Side-chain edits in a minibinder against a BPL/LPL catalytic domain-containing protein

A tryptophan flanked by two aspartates marked the site on the target, a BPL/LPL catalytic domain-containing protein. It lay in a long loop, and the site also took in an exposed strand edge and helices bearing acidic and nonpolar side chains. The binder was a 76-residue minibinder. All structures and binding effects described here were inferred by computation, and none was measured.

Target sequence: MAVDQLMMEQVNDRPILRVYHWVEPTVTFGYFLPLSEATDAFPDDELTYVRRWTGGGVVDHRIDLTYTLAVPRSHELASARGAESYRVIHQAVANVMNALGESVRLTVVDEGDGGAACFTNPVAYDLTNMSGEKVAGAGQRRSRYGLLHQGSVITKITAEAFTQQLVSELCPGTPHDWDPGADMLEASLELAQARYATESWLKKLG

Starting binder sequence: REREREREREFRNRDGQLVKLKIIYIYKNGITRVLLDINISNGQRYKSFKAFAYLGEGDSESERERERERERERER

Structure prediction before any mutation:
Amino acid sequence: MAVDQLMMEQVNDRPILRVYHWVEPTVTFGYFLPLSEATDAFPDDELTYVRRWTGGGVVDHRIDLTYTLAVPRSHELASARGAESYRVIHQAVANVMNALGESVRLTVVDEGDGGAACFTNPVAYDLTNMSGEKVAGAGQRRSRYGLLHQGSVITKITAEAFTQQLVSELCPGTPHDWDPGADMLEASLELAQARYATESWLKKLG
Amino acid sequence: REREREREREFRNRDGQLVKLKIIYIYKNGITRVLLDINISNGQRYKSFKAFAYLGEGDSESERERERERERERER
Repeated sequence: MAVDQLMMEQVNDRPILRVYHWVEPTVTFGYFLPLSEATDAFPDDELTYVRRWTGGGVVDHRIDLTYTLAVPRSHELASARGAESYRVIHQAVANVMNALGESVRLTVVDEGDGGAACFTNPVAYDLTNMSGEKVAGAGQRRSRYGLLHQGSVITKITAEAFTQQLVSELCPGTPHDWDPGADMLEASLELAQARYATESWLKKLG
Repeated sequence: REREREREREFRNRDGQLVKLKIIYIYKNGITRVLLDINISNGQRYKSFKAFAYLGEGDSESERERERERERERER
């Protein structure tokens, strides 16, 4: 969480993609949910529970590949309305998974009902496999910095292959070297201790 | 075009514990892999791997300037 917040605060002109696995057995839950929804959904004493800066539901990271797309305010994807940014990003993820040997579908939601926002559960534009099981979902946060998208993918694809293919889906031009500096990584550890690892943050809504 | 870079940091966290951070950056094909090795004086150790990519099309001059800026930052 902390790295993603700092990435979003530093992003300037182009999106930054981060792809990773969780080091410890972890369940995350959206900013607006009580902790009890996470502990009820995945009751296990060995789990670490983390409240996200983004919205959405409860996500089990024990067997997932997690990614973050930090989209600057100036980028057209950040100005996309409603669920369109979800659709664009998840179509790219579906293309990656299908190109690398998995069979997945984008869940289609009828946006024409005039009340699509009242259906903005994280399940809109989720990816499902051929059995109808959810294999990819995401939470988002919009702010003055732009769009922060945090996705979870249930896949056998390696982080390296996923990253390489997703870059080609999202960036038709030449990607550019970027790194989090050592100062940013230090600041991320300090931010995690000061916010994301605190009981007051975890139990913000009970 | 694979490059490696190494950085180290040492600082005290909010609990007063000494934290040693070893960072290896591996740059290949526009993707930066970051290997983190975190050692805390309470005996905790964490290793993680993350891949980063900076997405977008750019004017070659604008991209050259950002690349020069990143190079200066990496040399700190």

In the starting model, the binder's fourth strand paired with the target backbone at Leu17 and Val19, while binder Phe52 and Tyr54 rested against target Trp178. The first two strands covered the target helix running from Ala182 to Ala194. Each candidate was made from, and compared with, the best binder so far, called the parent sequence.

Gly56Ile + Arg70Tyr made the modelled interaction much weaker. Binder Gly56, in the loop after the fourth strand, had only grazed target Arg14, Cys171 and Thr174, and Arg70, in the binder's helix, had no lasting contact. The candidate could not be placed reliably on the target. The loop may have needed glycine's small size or flexibility, but the two edits were not separated.

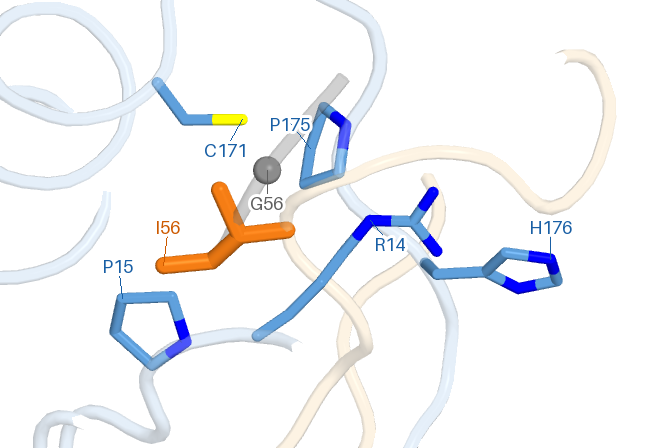
Gly56Ile overlaid on the parent's pose near target Arg14, Pro15, Cys171, Pro175 and His176, with the old side chain gray, the new one orange and target residues blue. Here and below, any dashes link polar atoms that lie close in one sampled model; the text goes by what most predictions agree on, which may be fewer bonds.

Arg14Ile + Glu57Gln was predicted to weaken binding. At binder loop position 14, isoleucine kept arginine's backbone hydrogen bond to target Gln193 and its packing against Gln193 and Ala194. Binder Gln57, however, lost glutamate's backbone hydrogen bond to target Arg14 and its contact with Pro172. These losses may have outweighed a new salt bridge from binder Arg9 to target Glu186, though removing the charge at position 14 could also have mattered.

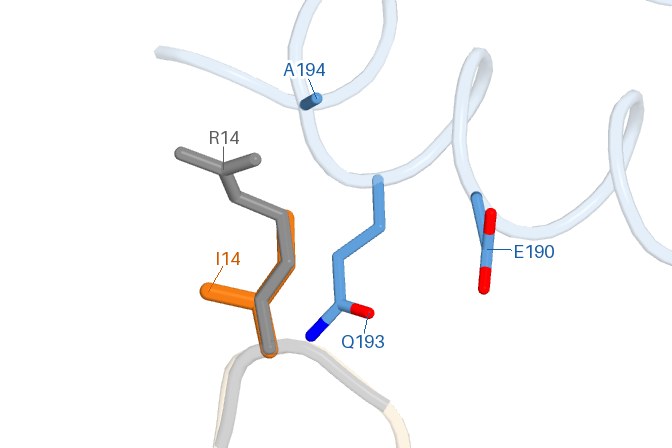
Arg14Ile beside target Glu190, Gln193 and Ala194.

With Phe11Asn, predicted binding fell sharply. The phenylalanine, on the binder's first strand, had lain against target Glu186 and Leu189, and no dependable bound arrangement emerged without it. A small polar amide was probably a poor substitute for a ring covering a nonpolar patch of helix.

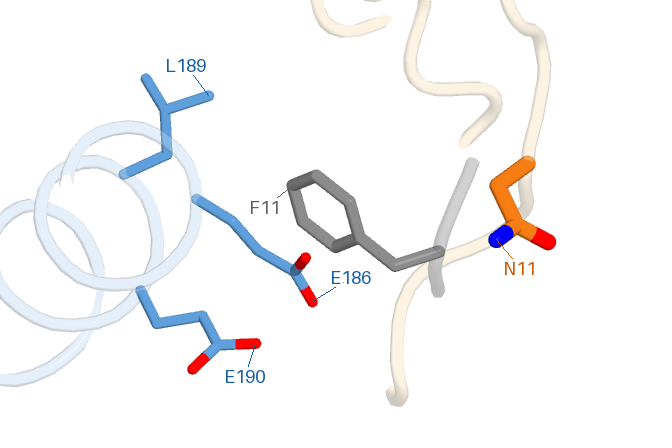
Phe11Asn overlaid on the parent's pose, with target Glu186, Leu189 and Glu190.

Arg9Ala also left the modelled interaction far weaker. On the same strand, binder Arg9 had packed against target Ala182 and formed a salt bridge with Asp183. Alanine offered neither the reach nor the charge, which may explain why the candidate's position on the target became uncertain.

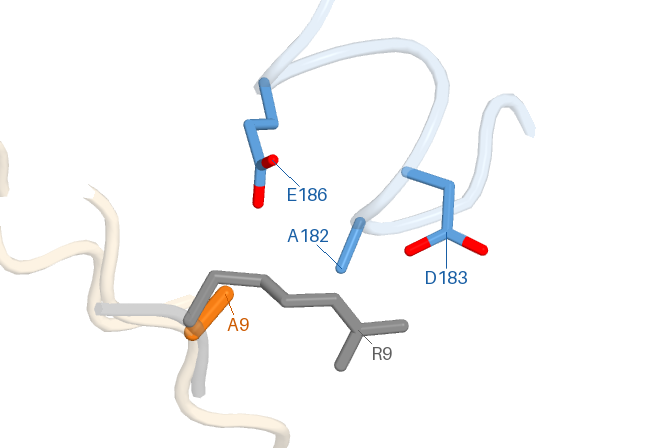
Arg9Ala with target Ala182, Asp183 and Glu186.

Arg14Glu was predicted to weaken binding greatly. The binder's arginine had met target Gln193 and Ala194, whereas the glutamate candidate had no trustworthy placement. Repulsion from this acidic target helix, which included Glu190, was a plausible cause and fitted the milder loss in the earlier candidate carrying neutral isoleucine.

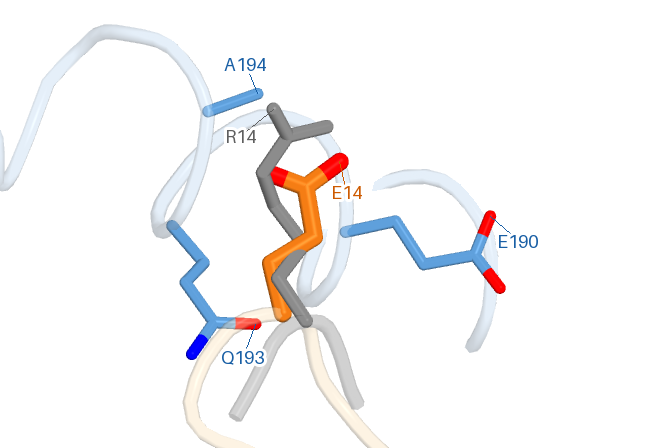
Arg14Glu overlaid on the parent's pose, with target Glu190, Gln193 and Ala194.

Ala51Tyr made the modelled interaction much stronger, and the candidate became the parent sequence. Alanine, on the binder's fourth strand, had contributed only a backbone hydrogen bond with target Val19. Tyrosine kept that bond and added packing against target Ala159, Glu160 and Thr163, suggesting that its ring covered helix surface beyond a methyl group's reach. Nearby, the backbone bond with target His176 shifted from binder Tyr54 to Gly56, and packing against target Ile16 and Pro172 was lost.

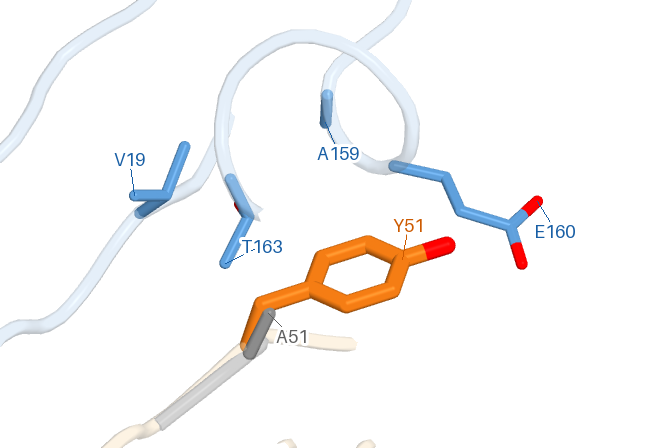
Ala51Tyr with target Val19, Ala159, Glu160 and Thr163.

Arg64His left predicted binding essentially unchanged and was not kept. Neither side chain at this position in the binder's helix made persistent contact with the target, so there was apparently little to gain or lose.

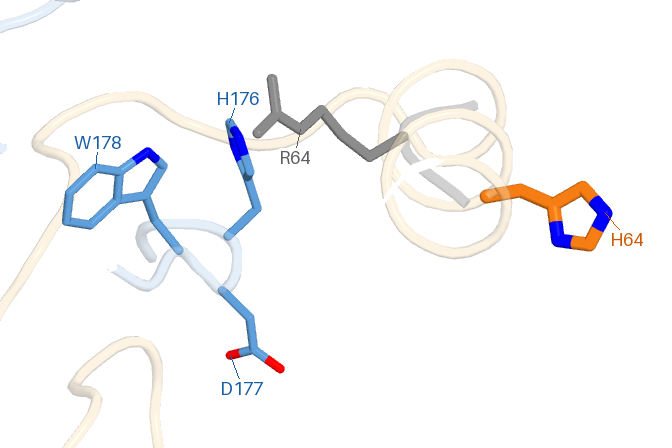
Arg64His shown with target His176, Asp177 and Trp178.

Phe49Asp + Lys50Gln was predicted to strengthen binding, and both edits joined Ala51Tyr in the parent sequence. On the fourth strand, binder Lys50 had held a positive charge close to target Arg18. Glutamine replaced that pairing with a hydrogen bond to Arg18 and still lay against target Tyr20, which binder position 49 only brushed before and after. Relief of charge repulsion was the likelier explanation, although neither edit was tested alone.

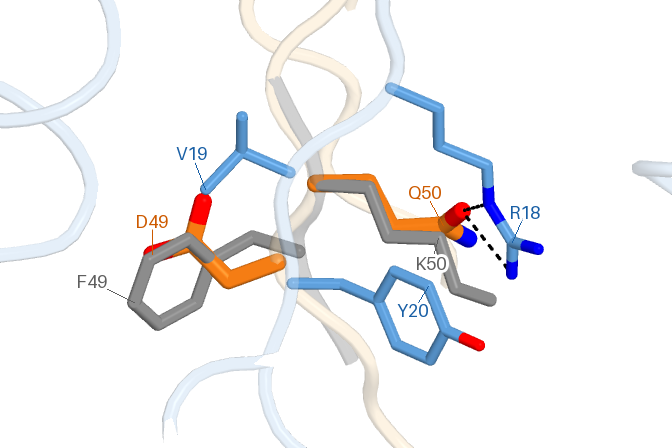
Phe49Asp + Lys50Gln with target Arg18, Val19 and Tyr20.

The modelled interaction got weaker with Thr32Ile. Threonine, on the binder's third strand, had hydrogen-bonded to the backbone of target Trp178 and rested against Asp179. Isoleucine touched both residues but lacked a hydroxyl for the bond, and binder Tyr27 lost contact with target Asp177. Extra nonpolar contact seemed a poor trade in this polar stretch of loop.

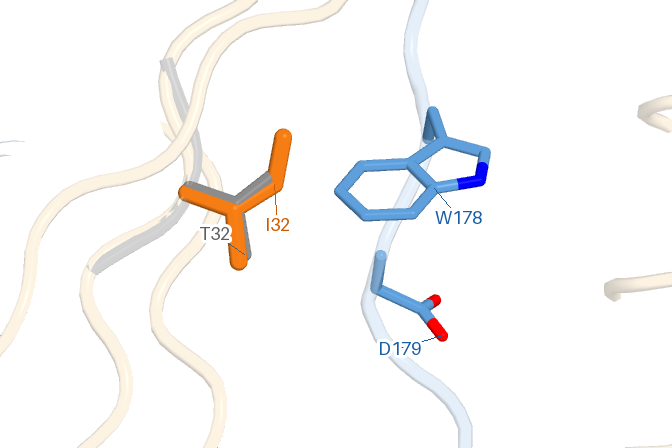
Thr32Ile with target Trp178 and Asp179.

Ala53Ile weakened predicted binding. This fourth-strand position retained its backbone bond with target Leu17, and the larger side chain gained contacts with Leu17, Val167 and Pro175. However, binder Ile31 came away from target Val167, as did binder Tyr25 from its packing against target Pro180. The added bulk may have displaced neighbors that already fitted.

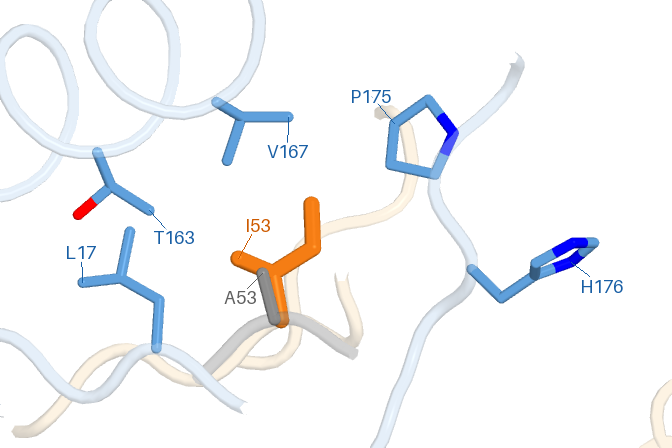
Ala53Ile among target Leu17, Thr163, Val167, Pro175 and His176.

For Ala53Trp + Leu55Tyr, the modelled interaction was much weaker. Binder Trp53 reached target Leu17, Val167, Cys171 and Pro175, and binder Ile31 again lost Val167. In the adjoining loop, Tyr55 kept leucine's contacts with target Pro15, Leu170 and Cys171 but gave up Val167 and a backbone hydrogen bond to target Arg14. Together, the two rings probably overfilled this nonpolar patch.

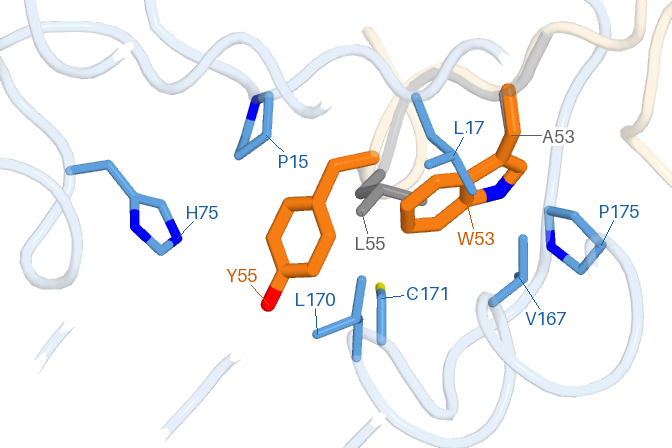
Ala53Trp + Leu55Tyr with target residues including Pro15, Leu17, Val167, Leu170, Cys171 and Pro175.

Thr32Leu + Lys47Tyr brought a large drop in predicted binding. Binder Leu32 still touched target Asp179 but lost threonine's bond to Trp178, while binder Tyr25 and Tyr27 lost packing against target Pro180 and Asp177, respectively. Fourth-strand position 47 only skimmed target Val23 with either side chain. The result again suggested a need for the threonine hydroxyl, though Lys47Tyr may have contributed.

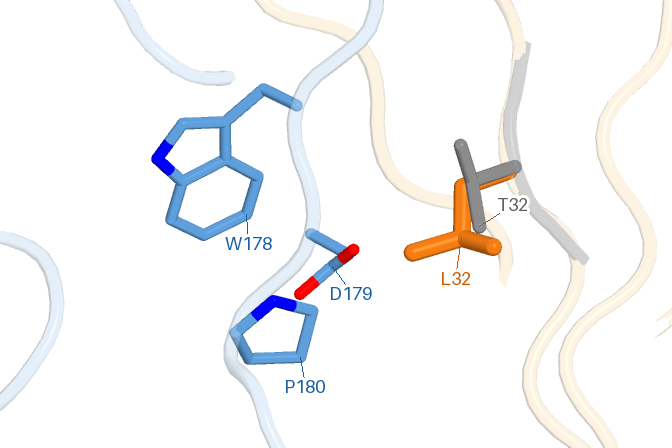
Thr32Leu with target Trp178, Asp179 and Pro180.

Tyr51Ser + Ala53His was predicted to weaken binding severely. Both positions kept their backbone pairing, but serine surrendered tyrosine's contacts with target Ala159, Glu160 and Thr163. Histidine reached target Val167 and Pro175, and binder Ile31 once more lost Val167. Lost coverage at one position and crowding at the other probably combined.

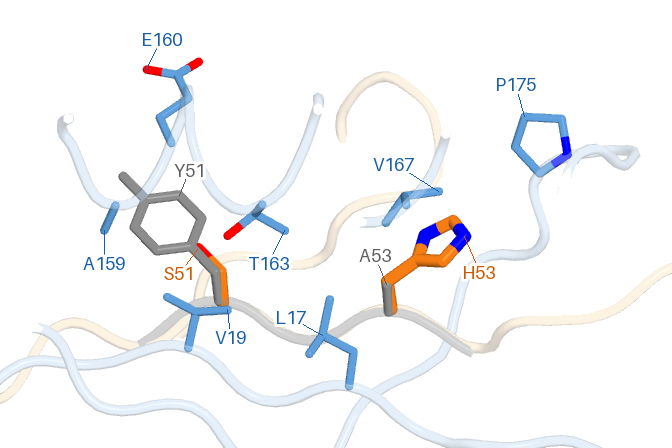
Tyr51Ser + Ala53His with target Leu17, Val19, Ala159, Glu160, Thr163, Val167 and Pro175.

Asp15Ser + Thr32Lys gave a weaker modelled interaction. In the binder's first loop, serine preserved aspartate's hydrogen bond to target Gln193. Lysine formed salt bridges with target Asp177 and Asp179, but the bond to the Trp178 backbone disappeared, and binder Tyr27 lost both its hydrogen bond and its packing with Asp179. Complementary charge apparently did not repay those losses, although the edits were not isolated.

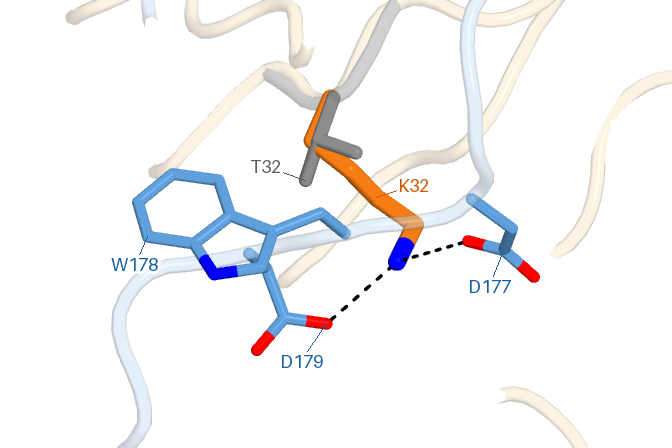
Thr32Lys with target Asp177, Trp178 and Asp179.

After Glu57Asp + Ser62Ala, predicted binding stayed about the same, and the parent sequence was retained. In the parent's model, binder Glu57 lay against target Pro172 and Gly173 and hydrogen-bonded to the Gly173 backbone. The shorter aspartate scarcely reached Gly173, but a new backbone hydrogen bond from binder Gly58 to target His176 may have compensated. Position 62, in the binder's helix, had no stable contact in either form.

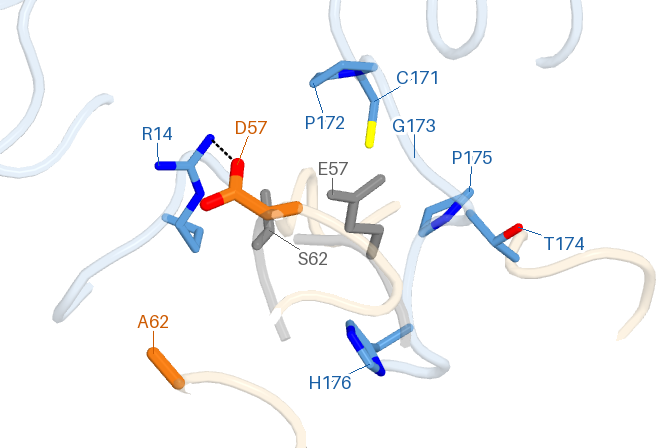
Glu57Asp + Ser62Ala with target Arg14 and the target loop from Cys171 to His176.

The best design overall carried Phe49Asp + Lys50Gln + Ala51Tyr. Its interface was modelled with confidence, and it was predicted to bind much more strongly than the starting binder.

Final binder sequence: REREREREREFRNRDGQLVKLKIIYIYKNGITRVLLDINISNGQRYKSDQYFAYLGEGDSESERERERERERERER

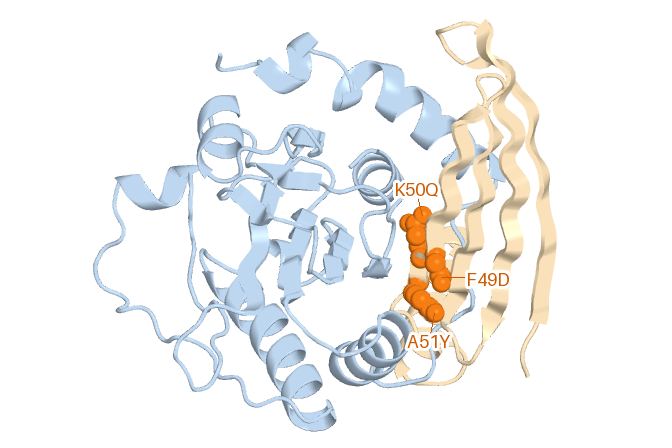
The final complex, with the target pale blue, the binder pale orange and the side chains changed by Phe49Asp + Lys50Gln + Ala51Tyr as orange spheres.

Against this target, the predictions favored a binder strand paired with target Leu17 and Val19, with side chains sized to the surrounding surface. That meant tyrosine at binder position 51 to reach the neighboring helix, a small alanine at 53 and, probably, a neutral hydrogen-bonding residue at 50 opposite target Arg18. Binder Phe52 and Tyr54 supplied aromatic contacts with target Trp178 but were never varied. Leu55 and Gly56 appeared worth keeping, though each was changed only alongside another edit.

Elsewhere, the models favored threonine at binder position 32 for its bond to the target loop, phenylalanine at 11 over target Leu189, and arginines at 9 and 14 along the acidic helix. They disfavored bulk at 53, negative charge at 14, small replacements at 9 or 11, and trading the hydroxyl at 32 for nonpolar contact or salt bridges. Edits at binder positions 62 and 64, which lacked lasting target contacts, showed no predicted benefit.